# Editing an antibody Fv against ribosomal protein uS10

Target, small ribosomal subunit protein uS10: MKGQRIRIKLQGFDYRVIDQSALEIVETAKRSGARVSGPIPLPTRVEKLSVNRSPHVDKKSMEQFETRTHKRLIDIIEPTAQTVDELKKLNLPSGVDITINV

Starting Fv: VH: EVQLLESGGGLVQPGGSLRLSCAASGFYVEHFDMSWVRQAPGKGLEWVSSISWVGGTTYYADSVKGRFTISRDNSKNTLYLQMNSLRAEDTAVYYCAREGEISLRGKDSIPVWGQGTTVTVSS VL: QAVLTQPASLSASPGASASLTCTLRSGISVGDYSIYWYQQKPGSPPQYLLRYILYDLKQQGSGVPSRFSGSKDASANAGILLISGLQSEDEADYYCMIEDDGRQVFGGGTKLTVL

Predicted structure:
């Protein structure tokens, strides 16, 4: 029999906040009696943006900016009612986008 | 606003090939599970293929395995379905779908379907 | 044996409730799957209604009234879509779906008639 699993995706710009949030999710799931796989780092999305800083005719005034989106994956295997309830109650820091993909 | 727009349908002879496209806006295709689902005239829904956001793993219905290939081009934000060795039973409206996600924080992502593109396989 | 079985048709009166079933074949258990529901009106693409996963983990589609609800009946090995307070606009085809290891399976659909 294949047991139900909850797949959690974390993403955000600050890897330290994401890793702290991932740890809290893992600990919460384990305390409730579920098994946990991960957190697994996924490839970081890097986006580059170029803008002109100066109205000069000199093109050397171009600037480049980067955004980095860090990602983690957690699987919670055979979650209990307590698992679901406690995950919904977690008080996690802002700046992390956390979704369930089942 | 999330939108999916299928294109590339048409009339094709048995044994022929066709490539369907699904242009996505309002989200990145690489961040979601994406699917193709078809509906033959007067019939129900039949899942065709999916591609996972985790590692790009692909899945196929037994009826199309070996003949159809799902892929995505992240730079164009577009999902594709390459259909080879087409048969009369492949005649259907083909829908592109983005799967949904439940959020622990913020808004859920609701499953979204396109309007469909018609494929007719006939001599 | 079909993986998901839905009755071909169902009729109910305006204002009443309709209970649409989606029965899984022997060998698999409704408790192990998220149950998705879609509505399709003639000439239109299917529209996502809702899904029921487990406990209070569930998701209502955008703009879908709360009179549409999902549940599971373990003794019948079935997903249930309950539509209360039926309105004439609820007349449509209804499909259930499950996902198993990346593969999706749809039921054959139920035509709901509101008389």
């Amino acid at each position: 029999m294949k047991g139900q699993r909850i797949r959690i995706k974390l993403q955000g710009f600050d890897y330290r906040v994401i890793d702290q949030s991932a740890l809290e999710i893992v600990e919460t799931a384990k305390r409730s009696g579920a098994r946990v796989s991960g957190p697994i780092p996924l490839p970081t999305r890097v986006e580059k943006l170029s803008v002109n800083r100066s109205p000069h005719v000199d093109k050397k005034s171009m600037e480049q900016f980067e955004t980095r989106t860090h990602k983690r994956l957690i699987d919670i295997i055979e979650p209990t009612a307590q698992t679901v309830d406690e995950l919904k109650k977690l008080n996690l820091p802002s700046g992390v986008d956390i979704t369930i993909n089942v | 606003e999330v939108q999916l727009l299928e294109s590339g349908g048409g009339l094709v002879q048995p044994g022929g090939s066709l490539r369907l496209s699904c242009a996505a806006s309002g989200f990145y295709v690489e961040h979601f599970d994406m699917s193709w689902v078809r509906q033959a005239p007067g019939k129900g829904l039949e899942w065709v293929s999916s591609i996972s956001w985790v590692g790009g793993t692909t899945y196929y219905a037994d009826s199309v395995k070996g003949r159809f290939t799902i892929s995505r081009d992240n730079s164009k934000n577009t999902l594709y379905l390459q259909m080879n060795s087409l048969r009369a039973e492949d005649t259907a409206v083909y829908y592109c779908a983005r799967e949904g996600e439940i959020s622990l924080r913020g808004k859920d992502s609701i499953p979204v379907w396109g309007q469909g593109t018609t494929v007719t396989v006939s001599s | 044996q079909a993986v998901l079985t839905q009755p071909a048709s169902l009729s109910a009166s305006p204002g009443a409730s309709a209970s649409l079933t989606c029965t899984l074949r022997s060998g698999i258990s409704v408790g192990d799957y998220s149950i998705y529901w879609y509505q399709q009106k003639p000439g239109s693409p299917p529209q996502y209604l809702l899904r029921y996963i487990l406990y209070d983990l569930k998701q209502q589609g955008s703009g879908v009234p709360s009179r549409f609800s999902g549940s599971k009946d373990a003794s019948a090995n079935a997903g249930i879509l309950l539509i209360s307070g039926l309105q004439s606009e609820d007349e449509a085809d209804y499909y259930c779906m499950i996902e198993d290891d990346g593969r999706q399976v749809f039921g054959g659909g139920t035509k709901l008639t509101v008389l």

The site ran across the target's strands, from K9, R45, K71 and L73 to the C-terminal stretch D97–V102, and took in the helix carrying A81, V84, L87 and K88. The heavy chain (HC) mainly covered the strands, while the light chain (LC) met the helix and both termini. Residues are numbered sequentially along each chain, not by an antibody scheme. All structures and outcomes here come from computational predictions of the interface, not from measurements.

Each candidate was made from, and compared with, the best design so far, called the incumbent.

## 1. LC Y55T

LC Y55T made the modelled interaction much weaker. The CDR-L2 tyrosine had rested against target T80 and A81 at the start of the helix, and with threonine the complex could not be placed reliably. A short, branched side chain probably could not cover the surface that the ring had reached.

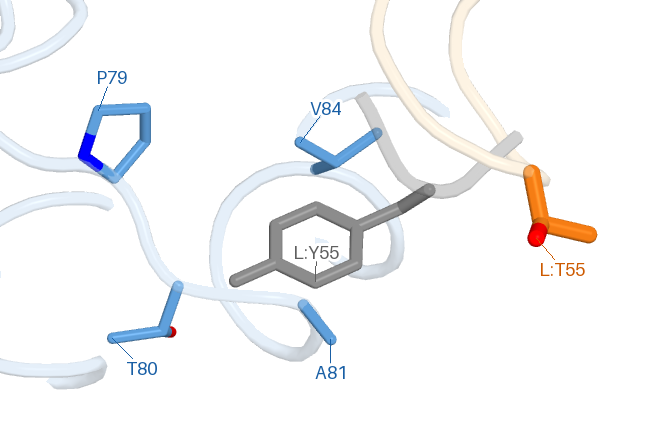
LC Y55T overlaid on the incumbent's pose, with the old side chain gray, the new one orange and target P79, T80, A81 and V84 blue. Each close-up shows one of several predicted models, with close polar atoms joined by dashes; a bond that most other predictions lack is treated as absent in the text.

## 2. HC R105W + LC D101P

HC R105W + LC D101P came out behind in the prediction. The CDR-H3 arginine had hydrogen-bonded to the backbone of target P93 and leaned on S94, whereas the CDR-L3 aspartate only grazed target K2. The new pose was uncertain. Losing the arginine's contacts is a plausible cause, but the proline may also have distorted its loop.

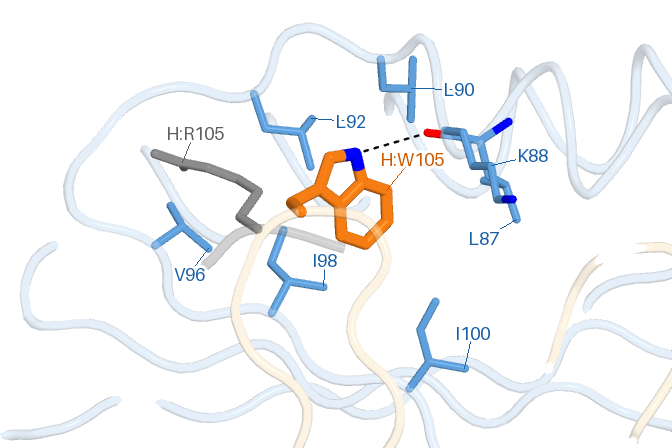
HC R105W with target L87, K88, L92 and I98.

## 3. LC D100E

LC D100E was predicted to be tolerated, leaving the incumbent in place. The CDR-L3 aspartate had formed a salt bridge with target K2, but the longer glutamate found no lasting partner. Meanwhile, HC R105 gained contact with target L92. Either the bridge contributed little or that gain offset it.

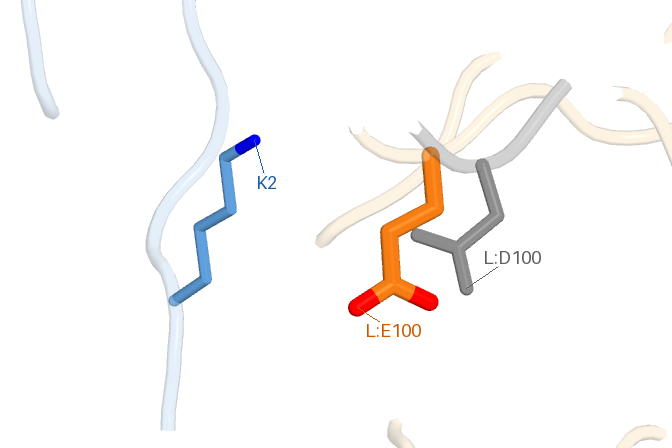
LC D100E beside target K2.

## 4. LC Y33N

With LC Y33N, the prediction was essentially level, and the edit was not kept. This CDR-L1 position retained its backbone hydrogen bond to target Q4, which needs no ring, and asparagine added a hydrogen bond to target K2. Elsewhere, LC D32 settled against target G3, while HC H31 lost its bond to target K71.

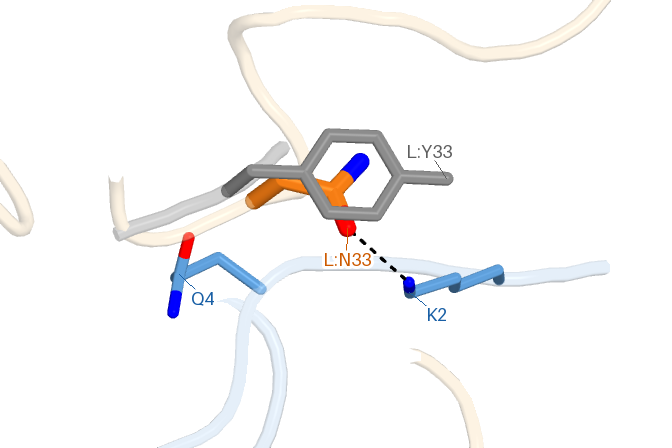
LC Y33N with target K2 and Q4.

## 5. LC L57Y

LC L57Y was predicted to be severely damaging. Leucine in CDR-L2 had nestled against target I6 and I100, a natural match of aliphatic side chains. No dependable pose emerged with tyrosine, whose larger ring and polar hydroxyl may have fitted this hydrophobic patch poorly.

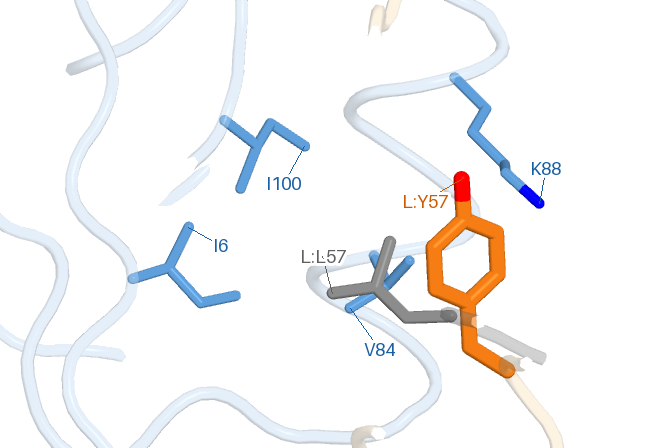
LC L57Y among target I6, V84, K88 and I100.

## 6. LC S34L

The candidate carrying LC S34L fell far behind in the prediction. The CDR-L1 serine had only brushed target Q4 and V102, yet leucine left the binding geometry unresolved. Such faint contacts do not explain the size of the loss, though the position may have little spare room or need the hydroxyl.

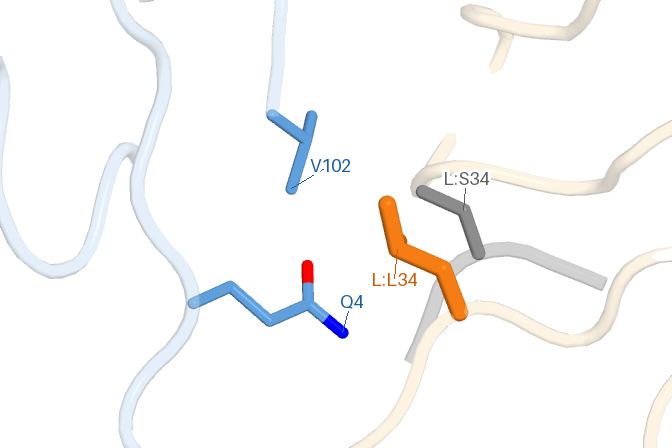
LC S34L near target Q4 and V102.

## 7. HC Y28N + LC S34M

Combining HC Y28N + LC S34M greatly weakened the modelled interaction. The first edit removed a CDR-H1 ring that lay against target R45, and the second again put a larger hydrophobic residue near target Q4 and V102. There was no trustworthy pose. The result resembled LC S34L, but neither edit can be blamed alone.

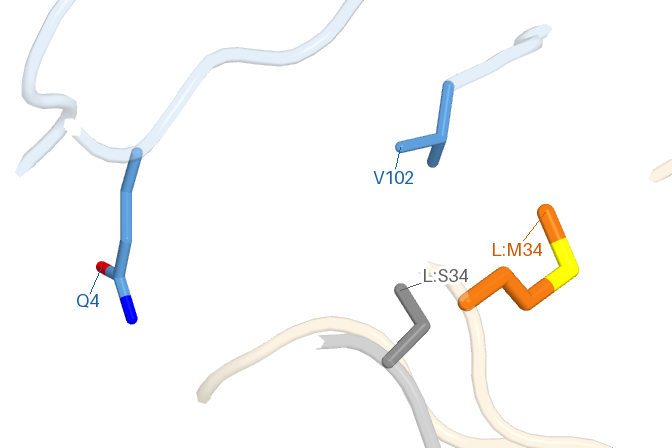
LC S34M alongside target Q4 and V102.

## 8. HC R105D

HC R105D came out far behind in the prediction, with no reliable placement of the complex. Aspartate reverses the charge, is much shorter and cannot donate the hydrogen bond that arginine made to the backbone of target P93. Together with the tryptophan candidate, this suggested that a long, flexible donor suits that target loop.

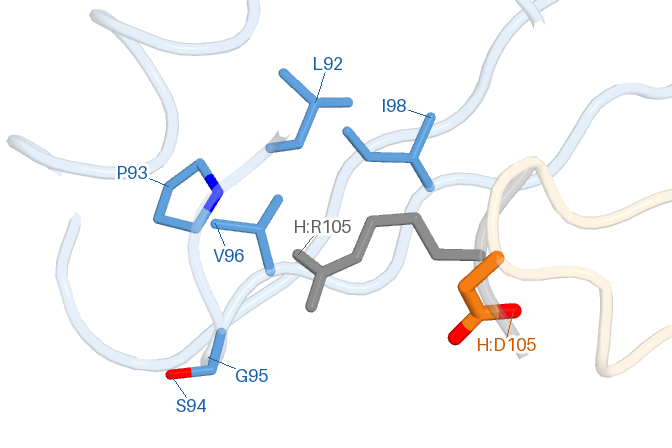
HC R105D with target L92, P93, S94 and I98.

## 9. HC E101D + LC D32L

The modelled interaction got weaker with HC E101D + LC D32L. The CDR-H3 glutamate had formed a salt bridge with target K9, hydrogen-bonded to T99 and lain against T99 and N101. Aspartate kept only the T99 packing, probably because it is one methylene shorter.

In CDR-L1, light contact with target K2, G3 and Q4 shrank to G3 alone, and LC D100 also lost its bridge to K2. The heavy-chain losses look more important, although the edits were not separated.

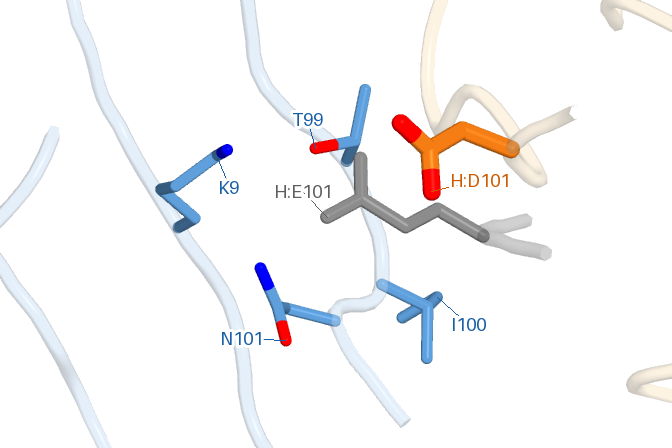
HC E101D facing target K9, T99, I100 and N101.

## 10. HC I102K

HC I102K made little difference to the prediction and was not carried forward. Lysine preserved this CDR-H3 position's main-chain hydrogen bond with target I100, consistent with the backbone doing the work.

Nearby contacts were traded. LC Y55 gained a bond to the target P79 backbone, and LC L57 met target V84. HC L104 lost its packing and backbone bond with target I98, and LC Y36 lost its bond to target V102.

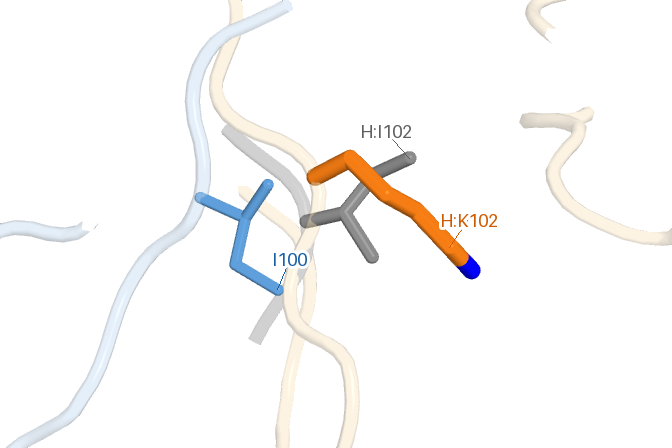
HC I102K next to target I100.

## 11. HC G100A + HC L104E

HC G100A + HC L104E, both in CDR-H3, was predicted to be highly damaging. The leucine had sat among target L87, K88, I98 and I100 while pairing its backbone with I98, and the glycine had scarcely touched target N101. The candidate's pose was unreliable. Burying a carboxylate in that largely hydrophobic pocket would probably be costly, though the added alanine methyl may have contributed.

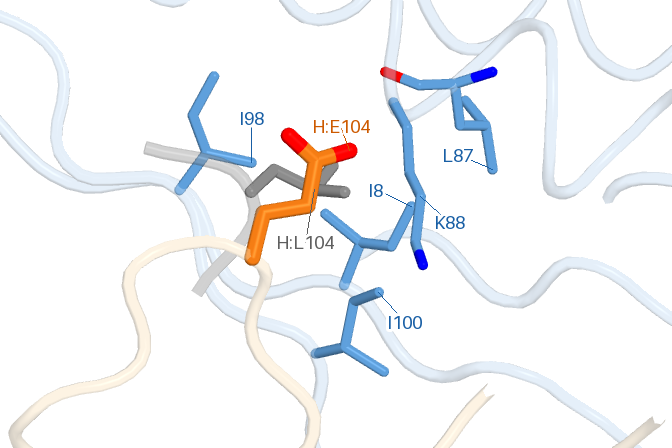
HC L104E overlaid on the incumbent's pose, with target I8, L87, K88, I98 and I100.

## 12. HC L104Y

HC L104Y weakened the modelled interaction and gave no well-defined pose. Tyrosine retains much of leucine's hydrophobic character, but its long, flat ring may not fit between the target's helix and the I98–I100 strand. Shape seemed to matter here as well as polarity.

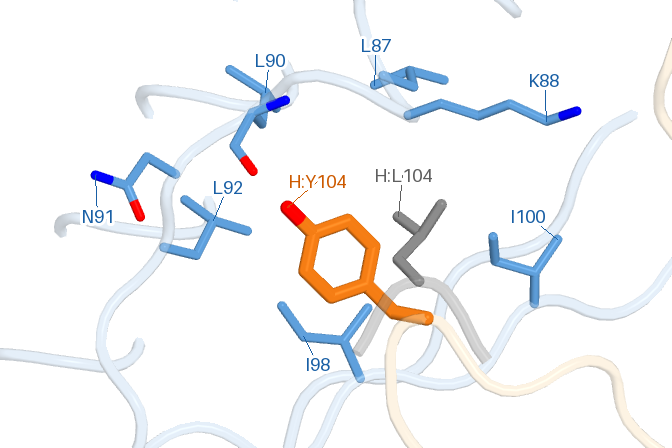
HC L104Y amid target L87, K88, L92, I98 and I100.

## 13. LC S34V

LC S34V left the candidate far behind in the prediction. Once more, replacing the serine near target Q4 and V102 made the pose uncertain. Valine is only modestly larger, so even a little added bulk, or the loss of the hydroxyl, appeared hard to accommodate.

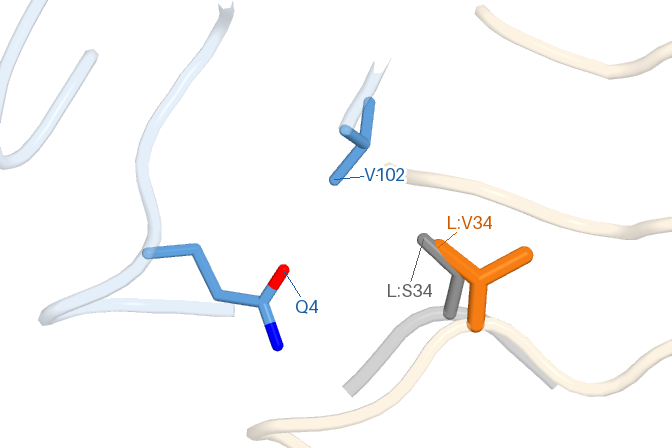
LC S34V with target Q4 and V102.

## 14. HC S109K + LC L54P

With HC S109K + LC L54P, the modelled interaction got stronger, and this candidate became the incumbent. The CDR-H3 serine had no consistent target contact, whereas lysine just reached target D97. In CDR-L2, proline exchanged leucine's contact with target Q4 for one with V102.

HC E30 and HC I102 gained packing against target R45 and I100, respectively, and LC D32 gained a backbone bond to target Q4. In return, HC E101 lost packing with target N101, LC Y36 its bond to V102, and LC Y55 its contact with A81. Charge attraction and a stiffer loop are both plausible explanations, but neither edit was tested alone.

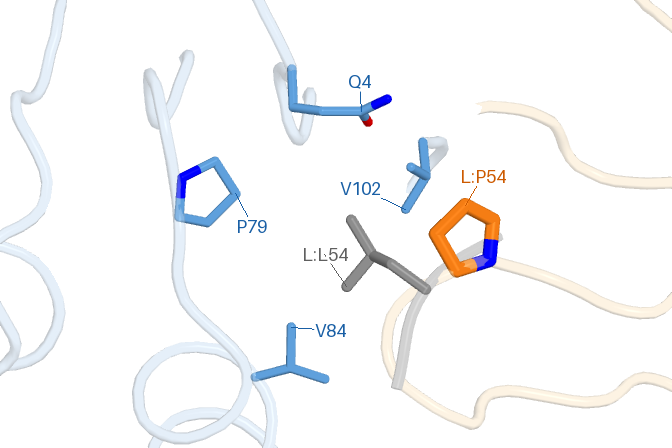
LC L54P with target Q4, P79, V84 and V102.

## 15. HC E30D + LC S34G

HC E30D + LC S34G came out behind the new incumbent in the prediction. The CDR-H1 glutamate had lain against target R45 and formed salt bridges with both R45 and K71, but the shorter aspartate kept only the R45 bridge. Glycine gave up serine's slight touch on target V102 and may have loosened CDR-L1. New contacts from HC Y28 to target E47 and HC H31 to R45 did not compensate. Either edit could have been responsible.

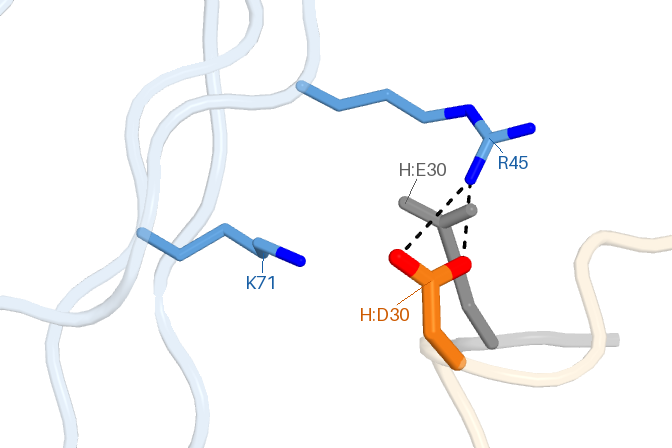
HC E30D facing target R45 and K71.

## 16. LC I53G

LC I53G made the modelled interaction much stronger and was carried forward. The CDR-L2 isoleucine had rested on target V102, while glycine had no persistent target contact. LC Y55 left V102 and regained target A81, HC Y28 met target E47, and HC R105 met target L92.

Direct contacts at the edited position do not explain the gain. Removing bulk and freeing the backbone beside LC P54 may have let the loop settle better against the helix.

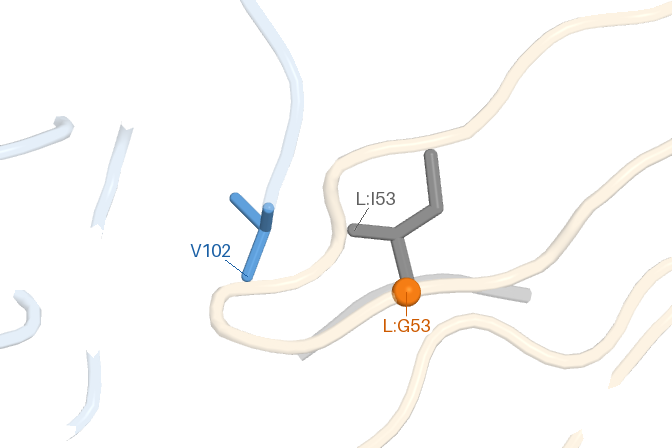
LC I53G beside target V102.

## 17. HC H31D

HC H31D was predicted to be advantageous and joined the incumbent. The CDR-H1 histidine had made a backbone hydrogen bond to target K9 and leaned on K71. Aspartate kept that bond, added one to target Q11 and formed salt bridges with R45 and K71, so its negative charge probably suited this basic patch. Elsewhere, LC D32 gained contact with target K2, and LC Y55 lost contact with target Q4.

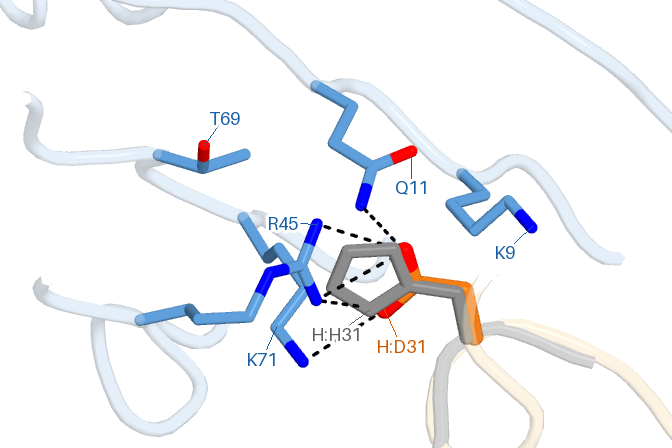
HC H31D among target K9, Q11, R45 and K71.

## 18. HC E30S

HC E30S left the predicted interaction about as strong as before, and the incumbent stayed. Glutamate's salt bridges to target R45 and K71, and its packing on R45, gave way to glancing contacts. With HC D31 now engaging the same pair, the neighbouring acid may have been largely redundant.

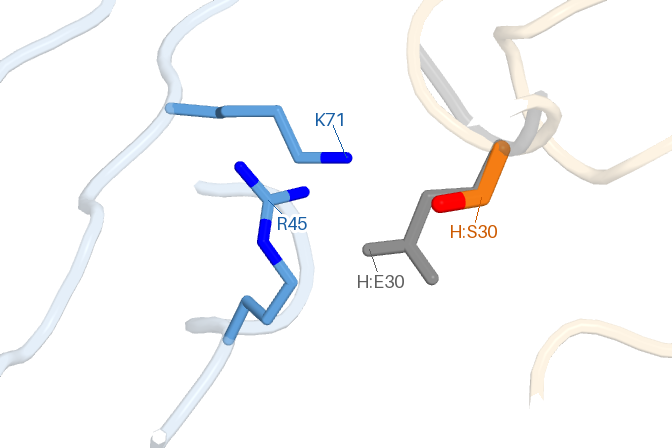
HC E30S near target R45 and K71.

## The final design and what the target wants

The best design was candidate 17, carrying HC H31D + HC S109K + LC I53G + LC L54P. It came out far ahead of the start in the prediction, with a confidently modelled interface.

Final Fv: VH: EVQLLESGGGLVQPGGSLRLSCAASGFYVEDFDMSWVRQAPGKGLEWVSSISWVGGTTYYADSVKGRFTISRDNSKNTLYLQMNSLRAEDTAVYYCAREGEISLRGKDKIPVWGQGTTVTVSS VL: QAVLTQPASLSASPGASASLTCTLRSGISVGDYSIYWYQQKPGSPPQYLLRYGPYDLKQQGSGVPSRFSGSKDASANAGILLISGLQSEDEADYYCMIEDDGRQVFGGGTKLTVL

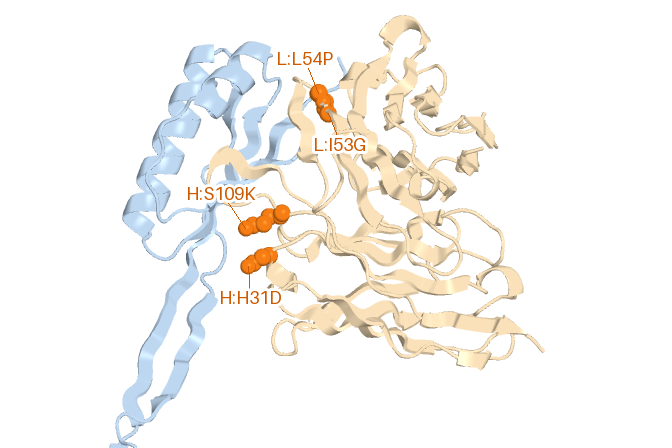
The final complex, with the target pale blue, the binder pale orange and side chains that differ from the start as orange spheres.

Along the target's C-terminal strand, the predictions favor backbone pairing by CDR-H3, with leucine at HC 104 tucked between strand and helix. Around it they favor long, charged side chains: HC E101 for target K9, HC R105 for the P93 backbone, and HC K109, which bridged to D97 in the final model. The evidence for HC 101 and 109 comes from paired edits.

At target R45 and K71, they favor an acid at HC 31, after which the one at HC 30 appears dispensable. HC W53 and V54 cover target L73, although neither was varied. On the light chain, they favor tyrosine at LC 55 against the helix, leucine at LC 57 against target V84 and I100, and glycine followed by proline at LC 53 and 54.

The changes to avoid, according to these models, are replacing LC S34 with a larger hydrophobic residue, shrinking LC Y55, putting a ring at LC 57 or HC 104, and placing an acid at HC 105 or, probably, HC 104.